# Designing an antibody Fv against Pseudomonas Pal

How can an antibody grip a surface that is both aromatic and highly charged? This site on the peptidoglycan-associated lipoprotein Pal combines tyrosine-rich loops with helices bearing arginine, lysine and glutamate. A binder must cover the rings while offering partners to the polar groups it shields from water.

Pal sequence: TTIYYQYYSSYLKPEAKRALEVNSKDLKANGARVVLEGNTDERGTREYNMALGERRAKAVQRYLVLQGVSPAQLELVSYGKERPVATGHDEQSWAQNRRVELRK

Starting Fv: VH: QVQLQESGPGLVKPSETLSLTCAVSGYSISGGKRWGWIRQPPGKGLEWIGSISGSWITNYNPSLKSRVTISVDTSKNQFSLKLSSVTAADTAVYYCAGIDIRHYVIENWGQGTLVTVSS VL: QSVLTQPPSVSAAPGQKVTISCSGSSSLMIEGDISWYQQLPGTAPKLLIYDDNKRPSGIPDRFSGSKSGTSATLGITGLQTGDEADYYCGTEDENLIIVFGGGTKLEIK

The two are predicted to dock like this:
Amino acid sequence: TTIYYQYYSSYLKPEAKRALEVNSKDLKANGARVVLEGNTDERGTREYNMALGERRAKAVQRYLVLQGVSPAQLELVSYGKERPVATGHDEQSWAQNRRVELRK
Amino acid sequence: QVQLQESGPGLVKPSETLSLTCAVSGYSISGGKRWGWIRQPPGKGLEWIGSISGSWITNYNPSLKSRVTISVDTSKNQFSLKLSSVTAADTAVYYCAGIDIRHYVIENWGQGTLVTVSS
Amino acid sequence: QSVLTQPPSVSAAPGQKVTISCSGSSSLMIEGDISWYQQLPGTAPKLLIYDDNKRPSGIPDRFSGSKSGTSATLGITGLQTGDEADYYCGTEDENLIIVFGGGTKLEIK
């Protein structure tokens, strides 16, 4: 599952909240551990984007915990801009990179 | 250690542009921080004006957005505030700020400079 | 409209404990990290608490922060006359605008 963000933002969109509600039910039922991987597009410094990735992952964590997922199931990591899924220099590519991935 | 110092005129006439500069020492302005401006009318609370990020993205308080420009001069390691069309309501102590991007807090504050808007 | 609400003032005697509250919308309080600033008379504010409950280096542990639901609290124990100041909570909203509470004046009586 992938949660997408607007440029520069670490706040969850309404559709992201709905997707996380669905995922929380599965996580509560099965107790699986998940790594929350925060990512950004290429714009800005490495340090800035590491921090933004971390904030994005933290926002997902907070919402899942609000939904009843145990913090012990959740690990946070930020890749900043170092793990792009799209390499273009346009909004189409950048939108795909502004994301948190939930990895089992 | 990051140090911030405001400079600029302490008196500005109504309808003119308030212009302040913040000198940054102990840190490169091109580093990872955001740089911001806050004001405090005498006897009142803090009001955030806006900031400029390390990727040069600006974010302005919506109530002031049409009148605010924040910019950076990397060669002088300074950033600035311009607030156009001032009125007496813009009289305040103005602080420049260094904002930590990991925690989104104002880690560094200038000493503040009073700007009075008067005829 | 992004608003953080604080009581206008609180008071206590030296040596006592006081709490200062800060409340706001779900988006500010749950999705945002709460910070606290102390402004001594005639001075610039300084950071007391970040990330809801963490102290920067140099801030004594008699200052504490907590957050539950849509409410955050600054706690100060062992009150000293030098603690008489204005206290502001702060956070960042979804548009990257920093929002301050209205401030709480702490009086030591």
């Amino acid at each position: 599952t992938t949660i997408y963000y607007q440029y520069y933002s670490s706040y969850l969109k309404p559709e992201a909240k709905r997707a996380l509600e669905v995922n929380s039910k599965d996580l509560k039922a099965n107790g699986a551990r998940v790594v929350l991987e925060g990512n950004t597009d290429e714009r800005g410094t490495r340090e800035y984007n590491m921090a933004l990735g971390e904030r994005r992952a933290k926002a997902v964590q907070r919402y899942l915990v609000l939904q009843g997922v145990s913090p012990a199931q959740l690990e946070l990591v930020s890749y900043g801009k170092e793990r792009p899924v799209a390499t273009g220099h346009d909004e189409q590519s950048w939108a795909q990179n502004r994301r948190v991935e939930l990895r089992k | 250690q990051v140090q911030l110092q405001e400079s600029g005129p302490g008196l500005v006439k109504p309808s003119e542009t308030l212009s302040l500069t913040c000198a940054v020492s102990g840190y490169s302005i091109s580093g990872g921080k955001r740089w911001g401006w806050i004001r405090q009318p005498p006897g009142k609370g803090l009001e955030w004006i806006g900031s400029i990020s390390g990727s040069w993205i600006t974010n302005y308080n919506p109530s002031l957005k049409s009148r605010v420009t924040i910019s950076v001069d990397t060669s002088k390691n300074q950033f600035s505030l311009k607030l156009s069309s001032v009125t007496a309501a813009d009289t305040a102590v103005y602080y420049c700020a260094g904002i930590d991007i990991r925690h989104y807090v104002i880690e560094n504050w200038g000493q503040g400079t009073l700007v009075t808007v008067s005829s | 409209q992004s608003v953080l609400t604080q009581p206008p003032s609180v008071s206590a005697a030296p040596g006592q404990k006081v709490t200062i509250s800060c409340s706001g919308s779900s988006s500010l309080m749950i999705e945002g990290d709460i910070s606290w600033y102390q402004q001594l008379p005639g001075t610039a504010p300084k950071l007391l608490i970040y990330d809801d409950n963490k102290r920067p280096s140099g801030i004594p542990d008699r200052f504490s922060g907590s957050k539950s639901g849509t409410s955050a609290t600054l706690g100060i124990t062992g009150l000293q006359t030098g603690d008489e100041a204005d206290y502001y909570c702060g956070t960042e909203d979804e548009n990257l605008i920093i929002v301050f509470g209205g401030g709480t004046k702490l009086e030591i009586k």

HC and LC denote the antibody's heavy and light chains, each numbered sequentially. All structures and binding outcomes here come from computation, and none has been measured. Each step mutates the best design so far and is compared with it.

## Step 1: HC Ser55Asp + LC Glu92Ser + LC Leu96Trp

What happens when CDR-H2 and CDR-L3 change together?

Result: The predicted effect is negative, and the starting design stays. Originally LC Glu92 hydrogen-bonds through its backbone to Pal Tyr11, LC Leu96 rests on Pal Tyr8, and HC Ser55 grazes the target. The variant cannot be placed reliably, so contacts offer no explanation.

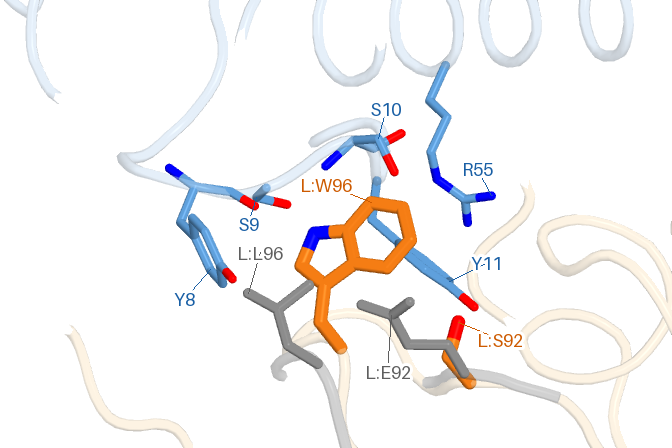
LC Leu96Trp + LC Glu92Ser, overlaid on the earlier pose near Pal Tyr8 and Tyr11, with old side chains gray, new ones orange and Pal blue. These views use one predicted model apiece and draw its polar contacts as dashes; the text follows the consensus of the predictions, so the two can differ.

## Step 2: HC Gly32Ala + HC Ser53Ala + LC Glu31Gln

What do two alanines and a neutral amide do?

Result: A large predicted gain, and all three carry forward. HC Ala32 and Ala53 pack against Pal Glu47 and Tyr48 respectively, where their predecessors made little contact. In CDR-L1, LC Gln31 gives up the salt bridge to Pal Lys17 but keeps the hydrogen bond to Pal Leu12's backbone and now packs there too. Closer fit may outweigh the lost charge pair.

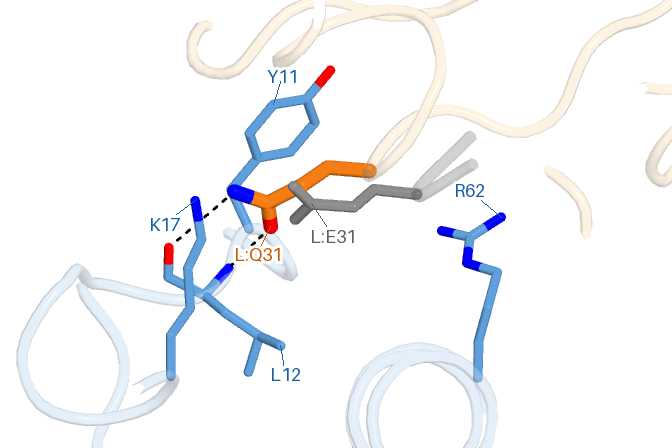
LC Glu31Gln with Pal Tyr11, Leu12, Lys17 and Arg62.

## Step 3: HC Arg34Asp + HC Ile101Val

How do a CDR-H1 charge reversal and a smaller CDR-H3 residue fare?

Result: The predicted effect is positive, and both are kept. HC Asp34 hydrogen-bonds to Pal Tyr48, as arginine did. HC Val101 retains Pal Tyr48 and Ala51 and adds Leu52, while HC Ser55 gains hydrogen bonds to Pal Tyr7 and Tyr8. A short acid and a compact hydrophobic group may fit this helix more snugly.

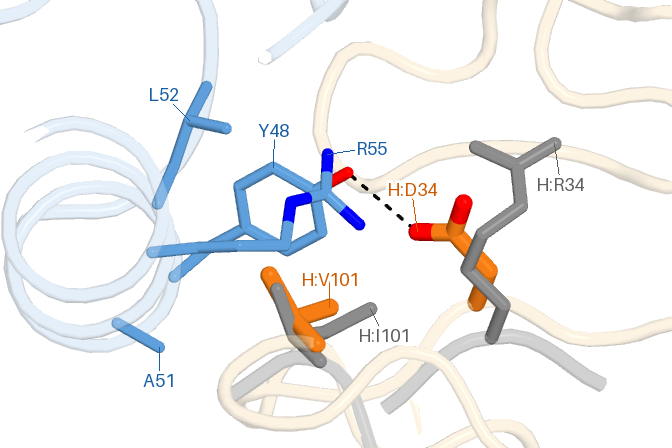
HC Ile101Val + HC Arg34Asp with Pal Tyr48, Ala51, Leu52 and Arg55.

## Step 4: HC Ala32Gly + HC Tyr104Gln

What follows from removing a CDR-H1 methyl and a CDR-H3 ring?

Result: A large predicted loss, so neither is kept. HC Gly32 loses alanine's contact with Pal Glu47, and HC Asp34 lets go of Pal Tyr48. HC Gln104 still lies against Pal Arg55, but lacks the aromatic face that can favor an arginine neighbor.

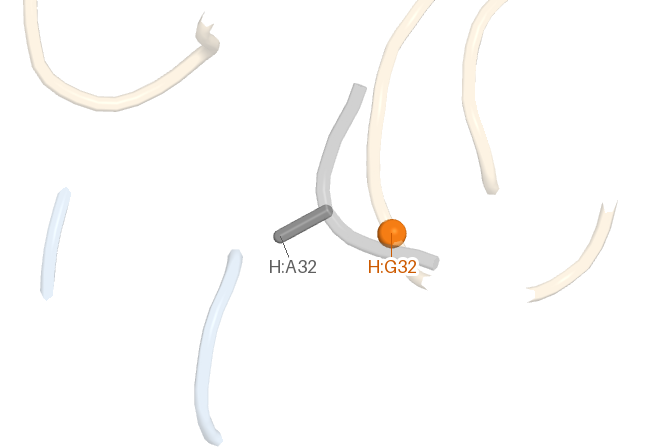
HC Ala32Gly, with the old binder overlaid on the new pose.

## Step 5: HC Ser55Glu + HC Tyr104Arg

What if two hydroxyl-bearing residues become charged?

Result: The pair is dropped after a predicted loss. HC Glu55 forfeits serine's contacts with Pal Tyr7, Tyr8 and Arg43. HC Arg104 gains a hydrogen bond to Pal Tyr8 but brings positive charge beside Pal Arg55, probably causing repulsion.

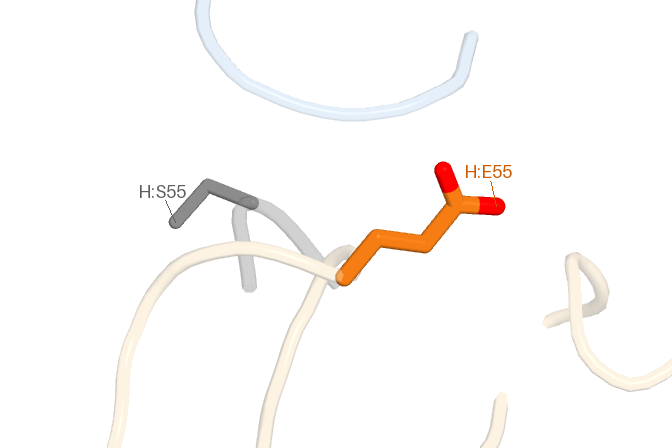
HC Ser55Glu, with the old binder overlaid on the new pose.

## Step 6: LC Gln31Phe + LC Glu94Leu

How does Pal receive hydrophobic residues in CDR-L1 and CDR-L3?

Result: The predicted effect is strongly negative, and both are discarded. LC Phe31 packs against Pal Leu12, Arg62 and Tyr63 but cannot replace glutamine's hydrogen bond to the Leu12 backbone. LC Leu94 stays on Pal Tyr11, while its backbone bond to Pal Ser9 disappears. The extra packing apparently fails to repay the lost polar contacts.

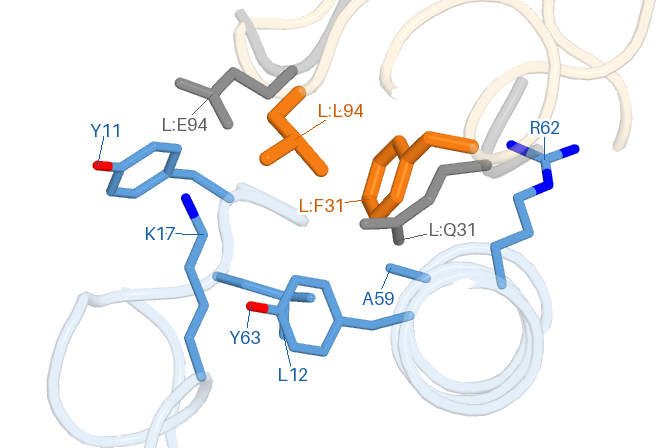
LC Gln31Phe + LC Glu94Leu near Pal Tyr11, Leu12, Arg62 and Tyr63, with the old binder overlaid on the new pose.

## Step 7: HC Tyr104Met + LC Asp33Thr

What about methionine in CDR-H3 and threonine in CDR-L1?

Result: A large predicted loss leaves the best design so far unchanged. LC Thr33 merely touches Pal Arg62, where aspartate formed a salt bridge. HC Met104 keeps contact with Pal Arg55, though without a ring. Either change could leave an arginine less well partnered.

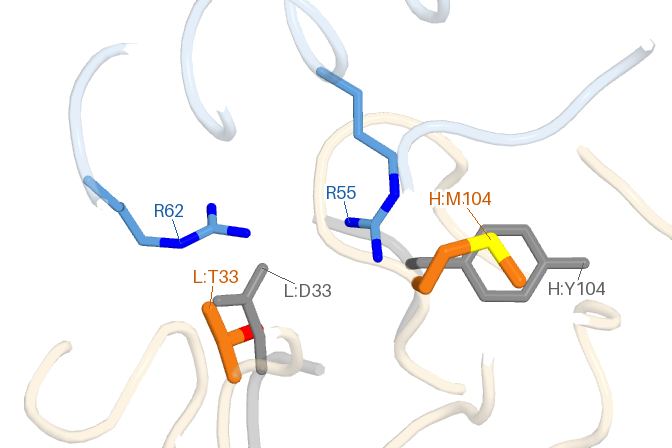
LC Asp33Thr + HC Tyr104Met with Pal Arg55 and Arg62.

## Step 8: HC Ser55Met + LC Ser27Gly + LC Leu28Val

What comes of lengthening a CDR-H2 residue and trimming CDR-L1 side chains?

Result: The predicted effect is about neutral, and nothing is adopted. LC positions 27 and 28 only brush Pal Tyr11, before and after. HC Met55 loses serine's hydrogen bonds to Pal Tyr7 and Tyr8, suggesting that these are dispensable or offset in some unseen way.

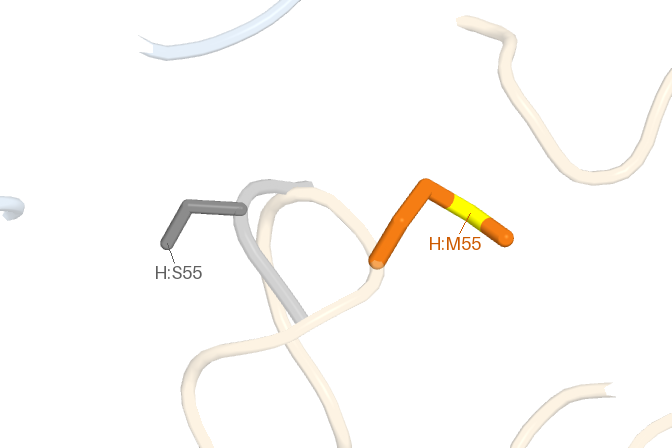
HC Ser55Met, with the old binder overlaid on the new pose.

## Step 9: HC Lys33Tyr + HC Val105Ser

What do mutations at the margins of CDR-H1 and CDR-H3 do?

Result: Both carry forward with a predicted gain. HC position 33 still only skims Pal Tyr48, and position 105 has no lasting contact. Elsewhere, HC Tyr27 gains a hydrogen bond to Pal Glu47 and HC Arg102 a backbone bond to Pal Lys58, while HC Tyr104 leaves Pal Arg55. The benefit seems indirect, perhaps through loop shape or reduced positive charge.

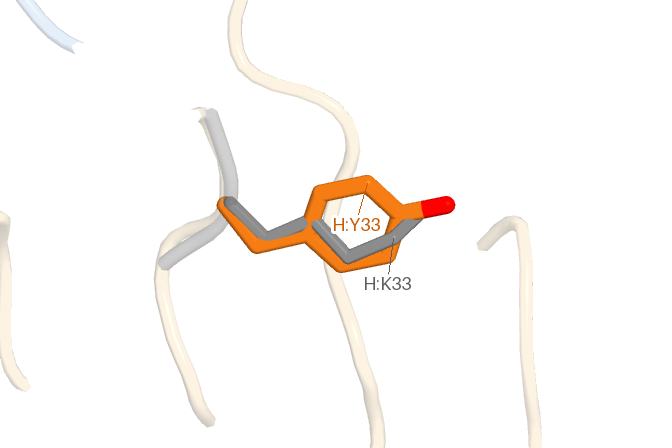
Close-up of HC Lys33Tyr.

## Step 10: HC Gly31Arg + LC Asp33Lys + LC Asp93Pro

How do two basic residues and a proline fare?

Result: The predicted loss is large, and all are dropped. HC Arg31 forms a salt bridge with Pal Glu47, which glycine hardly reached. However, LC Lys33 surrenders aspartate's bridges to Pal Arg55 and Arg62, the likeliest cost. LC Pro93 loses only a faint contact with Pal Tyr11.

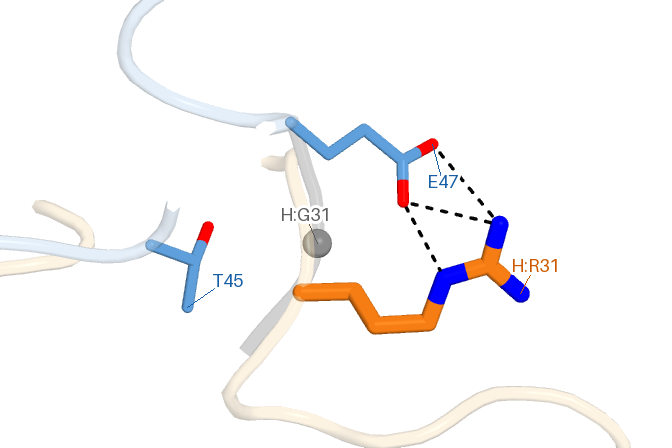
HC Gly31Arg with Pal Thr45 and Glu47.

## Step 11: HC Asp34Arg + HC Gly54Ala + HC Trp56Met

What if arginine returns to CDR-H1 alongside two CDR-H2 mutations?

Result: The predicted effect is strongly negative, so none stays. HC Arg34 still hydrogen-bonds to Pal Tyr48, HC Ala54 loses glycine's slight contacts, and HC position 56 remains unengaged. HC Arg102 loses its backbone bond to Pal Lys58. These modest shifts explain little, although positive charge near a basic helix may hurt.

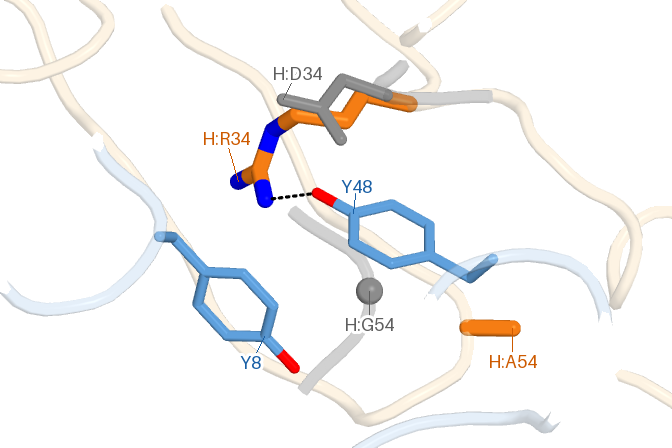
HC Asp34Arg + HC Gly54Ala with Pal Tyr8 and Tyr48.

## Step 12: HC Ile57Tyr + LC Ile30Ala

What happens when one isoleucine grows and another shrinks?

Result: A predicted loss, and both isoleucines remain. In CDR-H2, HC Tyr57 covers Pal Tyr7 and Tyr8 just as isoleucine did, while LC Ala30 no longer brushes Pal Leu66. The cost may lie at Pal Arg55, which loses backbone bonds from CDR-H3 and its salt bridge with LC Asp33.

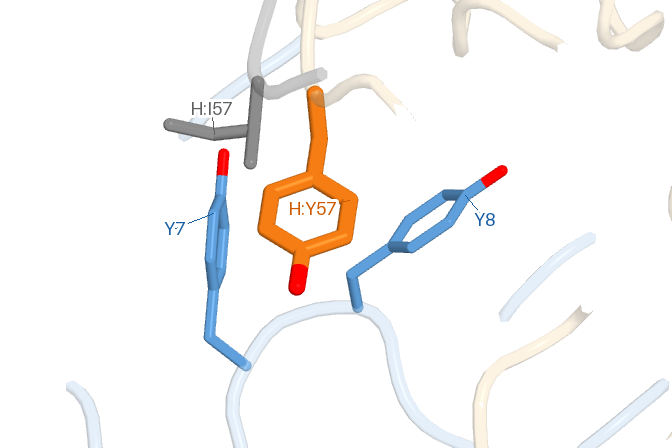
HC Ile57Tyr with Pal Tyr7 and Tyr8.

## Step 13: LC Glu92Ser + LC Leu96Val

What do smaller CDR-L3 side chains do?

Result: There is essentially no predicted change, and neither is adopted. LC Ser92 keeps the backbone bond to Pal Tyr11 but loses the salt bridge to Pal Arg55. LC Val96 stays on Pal Tyr8 and adds Ser9. This tolerance hints that the loss in step 1 came from its other mutations, though the background differs.

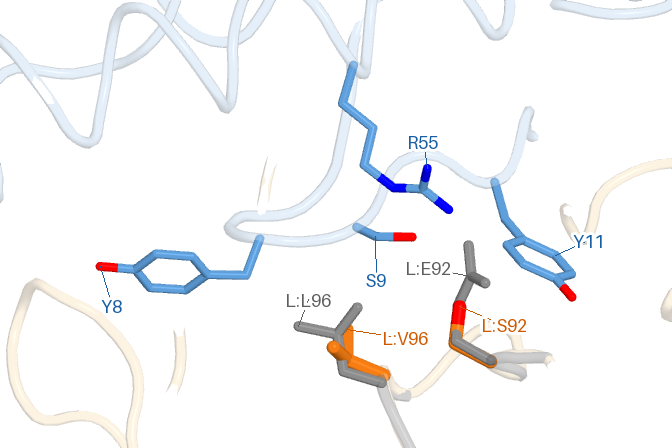
LC Glu92Ser + LC Leu96Val with Pal Tyr8, Ser9, Tyr11 and Arg55.

## Step 14: HC Ala53Gly + LC Asp93Tyr

How do glycine in CDR-H2 and tyrosine in CDR-L3 fare?

Result: The predicted effect is negative, and the pair is set aside. HC position 53 still grazes Pal Tyr48, while LC Tyr93 loses aspartate's faint contact with Pal Tyr11. Neighboring LC Glu92 loses its backbone bond to that tyrosine, suggesting a disturbed loop.

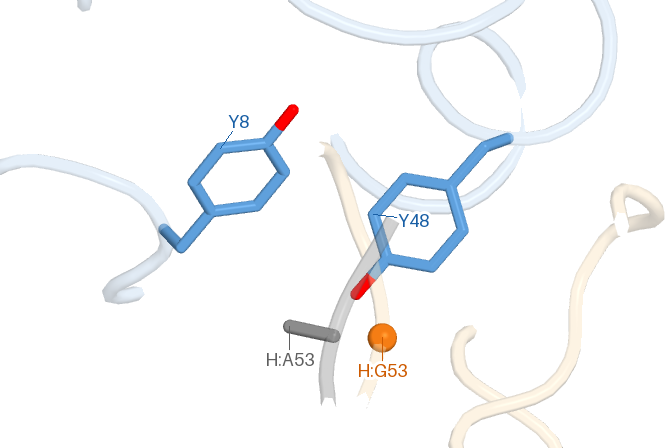
HC Ala53Gly with Pal Tyr8 and Tyr48.

## Step 15: HC Ser30Leu + LC Leu96Gly

What if CDR-H1 gains a leucine and CDR-L3 loses one?

Result: A predicted gain, and both are kept. HC Leu30 preserves serine's backbone bond to Pal Thr45 and adds packing there. LC Gly96 largely releases Pal Tyr8, while HC Ala53 and Ser55 settle against Pal Tyr7. The added packing or the freed space may help, even as HC Ala32 leaves Pal Glu47.

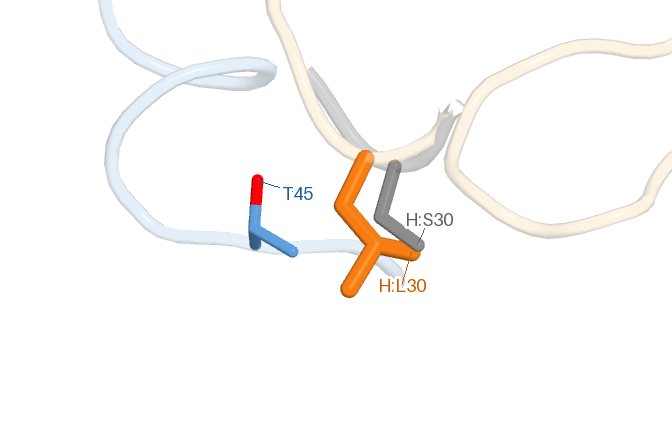
HC Ser30Leu with Pal Thr45.

## Step 16: HC Asp34Glu + HC Ser55Gly

What follows from lengthening the CDR-H1 acid and removing a CDR-H2 side chain?

Result: Both are discarded after a large predicted loss. HC Glu34 hydrogen-bonds to Pal Tyr8 instead of Tyr48, and HC Gly55 loses serine's hold on Pal Tyr7 and Arg43. HC Tyr27 and Gly54 also lose hydrogen bonds. Since the charge is unchanged, geometry is the likelier problem.

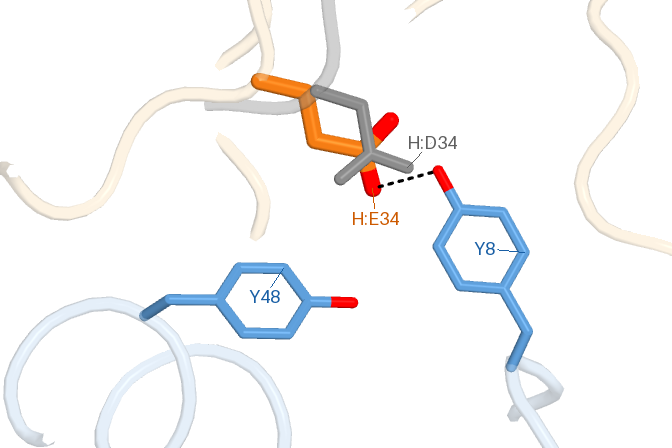
HC Asp34Glu with Pal Tyr8 and Tyr48.

## Step 17: HC Tyr27Ile + HC Ser55Pro

What happens without these hydroxyls in CDR-H1 and CDR-H2?

Result: The predicted effect is negative, and neither stays. HC Ile27 cannot make tyrosine's hydrogen bond to Pal Glu47. HC Pro55 trades serine's bond to Pal Tyr7 for packing on Tyr8 and Tyr48. HC Gly54 loses its backbone bond to Pal Tyr48, possibly because proline constrains the loop.

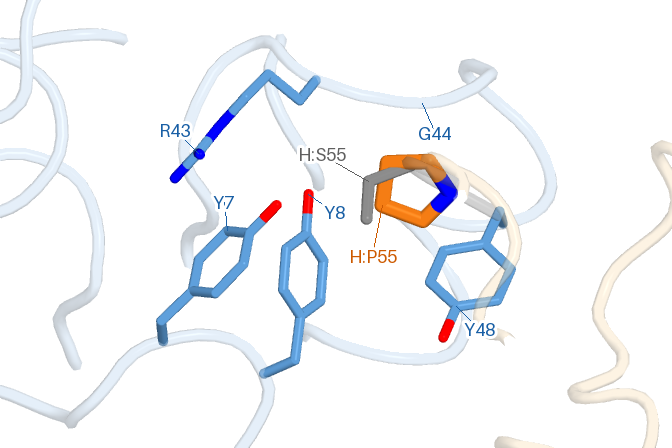
HC Ser55Pro with Pal Tyr7, Tyr8, Arg43 and Tyr48.

## Step 18: HC Ala53Tyr + HC Gly54Tyr + LC Gln31Trp

How does this tyrosine-rich site take three more aromatic residues?

Result: A large predicted loss, and none is kept. HC Tyr53 moves from Pal Tyr7 to Tyr48, and HC Tyr54 packs on Pal Gly44 without glycine's backbone bond to Pal Tyr48. LC Trp31 spreads over Pal Ser10 to Leu12 but loses the hydrogen bonds to Leu12 and Arg62. Bulk appears to displace polar contacts.

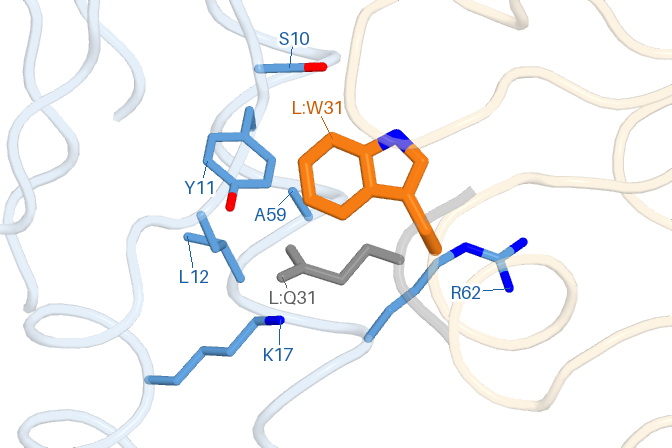
LC Gln31Trp with Pal Ser10, Tyr11, Leu12 and Arg62.

## The overall best design

The best design comes from step 15 and also carries the mutations of steps 2, 3 and 9. It shows a large predicted gain over the start, with a confidently modelled interface.

Final Fv: VH: QVQLQESGPGLVKPSETLSLTCAVSGYSILGAYDWGWIRQPPGKGLEWIGSIAGSWITNYNPSLKSRVTISVDTSKNQFSLKLSSVTAADTAVYYCAGIDVRHYSIENWGQGTLVTVSS VL: QSVLTQPPSVSAAPGQKVTISCSGSSSLMIQGDISWYQQLPGTAPKLLIYDDNKRPSGIPDRFSGSKSGTSATLGITGLQTGDEADYYCGTEDENGIIVFGGGTKLEIK

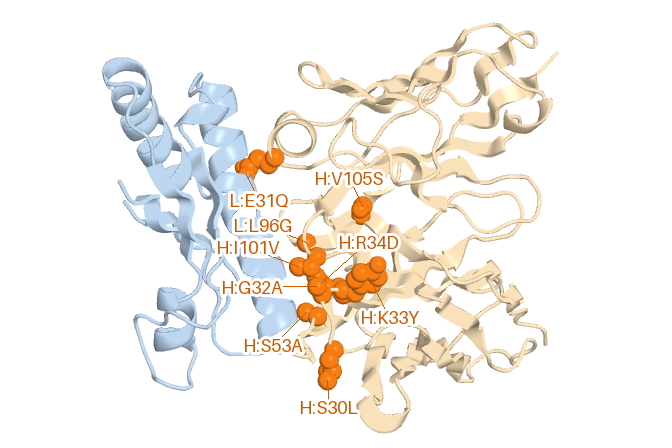
The final complex, with Pal pale blue, the binder pale orange and side chains that differ from the start as orange spheres.

## What does Pal want from a binder?

Because every step combines mutations, preferences at single positions are inferences.

The predictions favor acids facing Pal's basic helix. LC Asp33 pairs with Pal Arg55, Lys58 and Arg62, supported by LC Asp51 at Lys58. HC Tyr104 lies against Pal Arg55, and every variant replacing it shows a predicted loss.

Around Pal Tyr48, they favor compact residues: a short acid at HC 34, valine at HC 101 and glycine at HC 54. Nearby, HC Leu30 covers Pal Thr45, HC Tyr27 offers a hydroxyl to Pal Glu47, and HC Arg102 pairs with Pal Glu54.

Along the loop from Pal Tyr7 to Leu12, they favor modest packing from HC Ala53 and Ile57, with hydrogen bonds from LC Gln31 and the CDR-L3 backbone. Serine suits HC 55, although a methionine variant holds level, and LC 96 can be small.

They disfavor losing the acid at LC 33, placing positive charge near Pal Arg55, and exchanging hydrogen bonds for aromatic bulk at LC 31 or HC 54.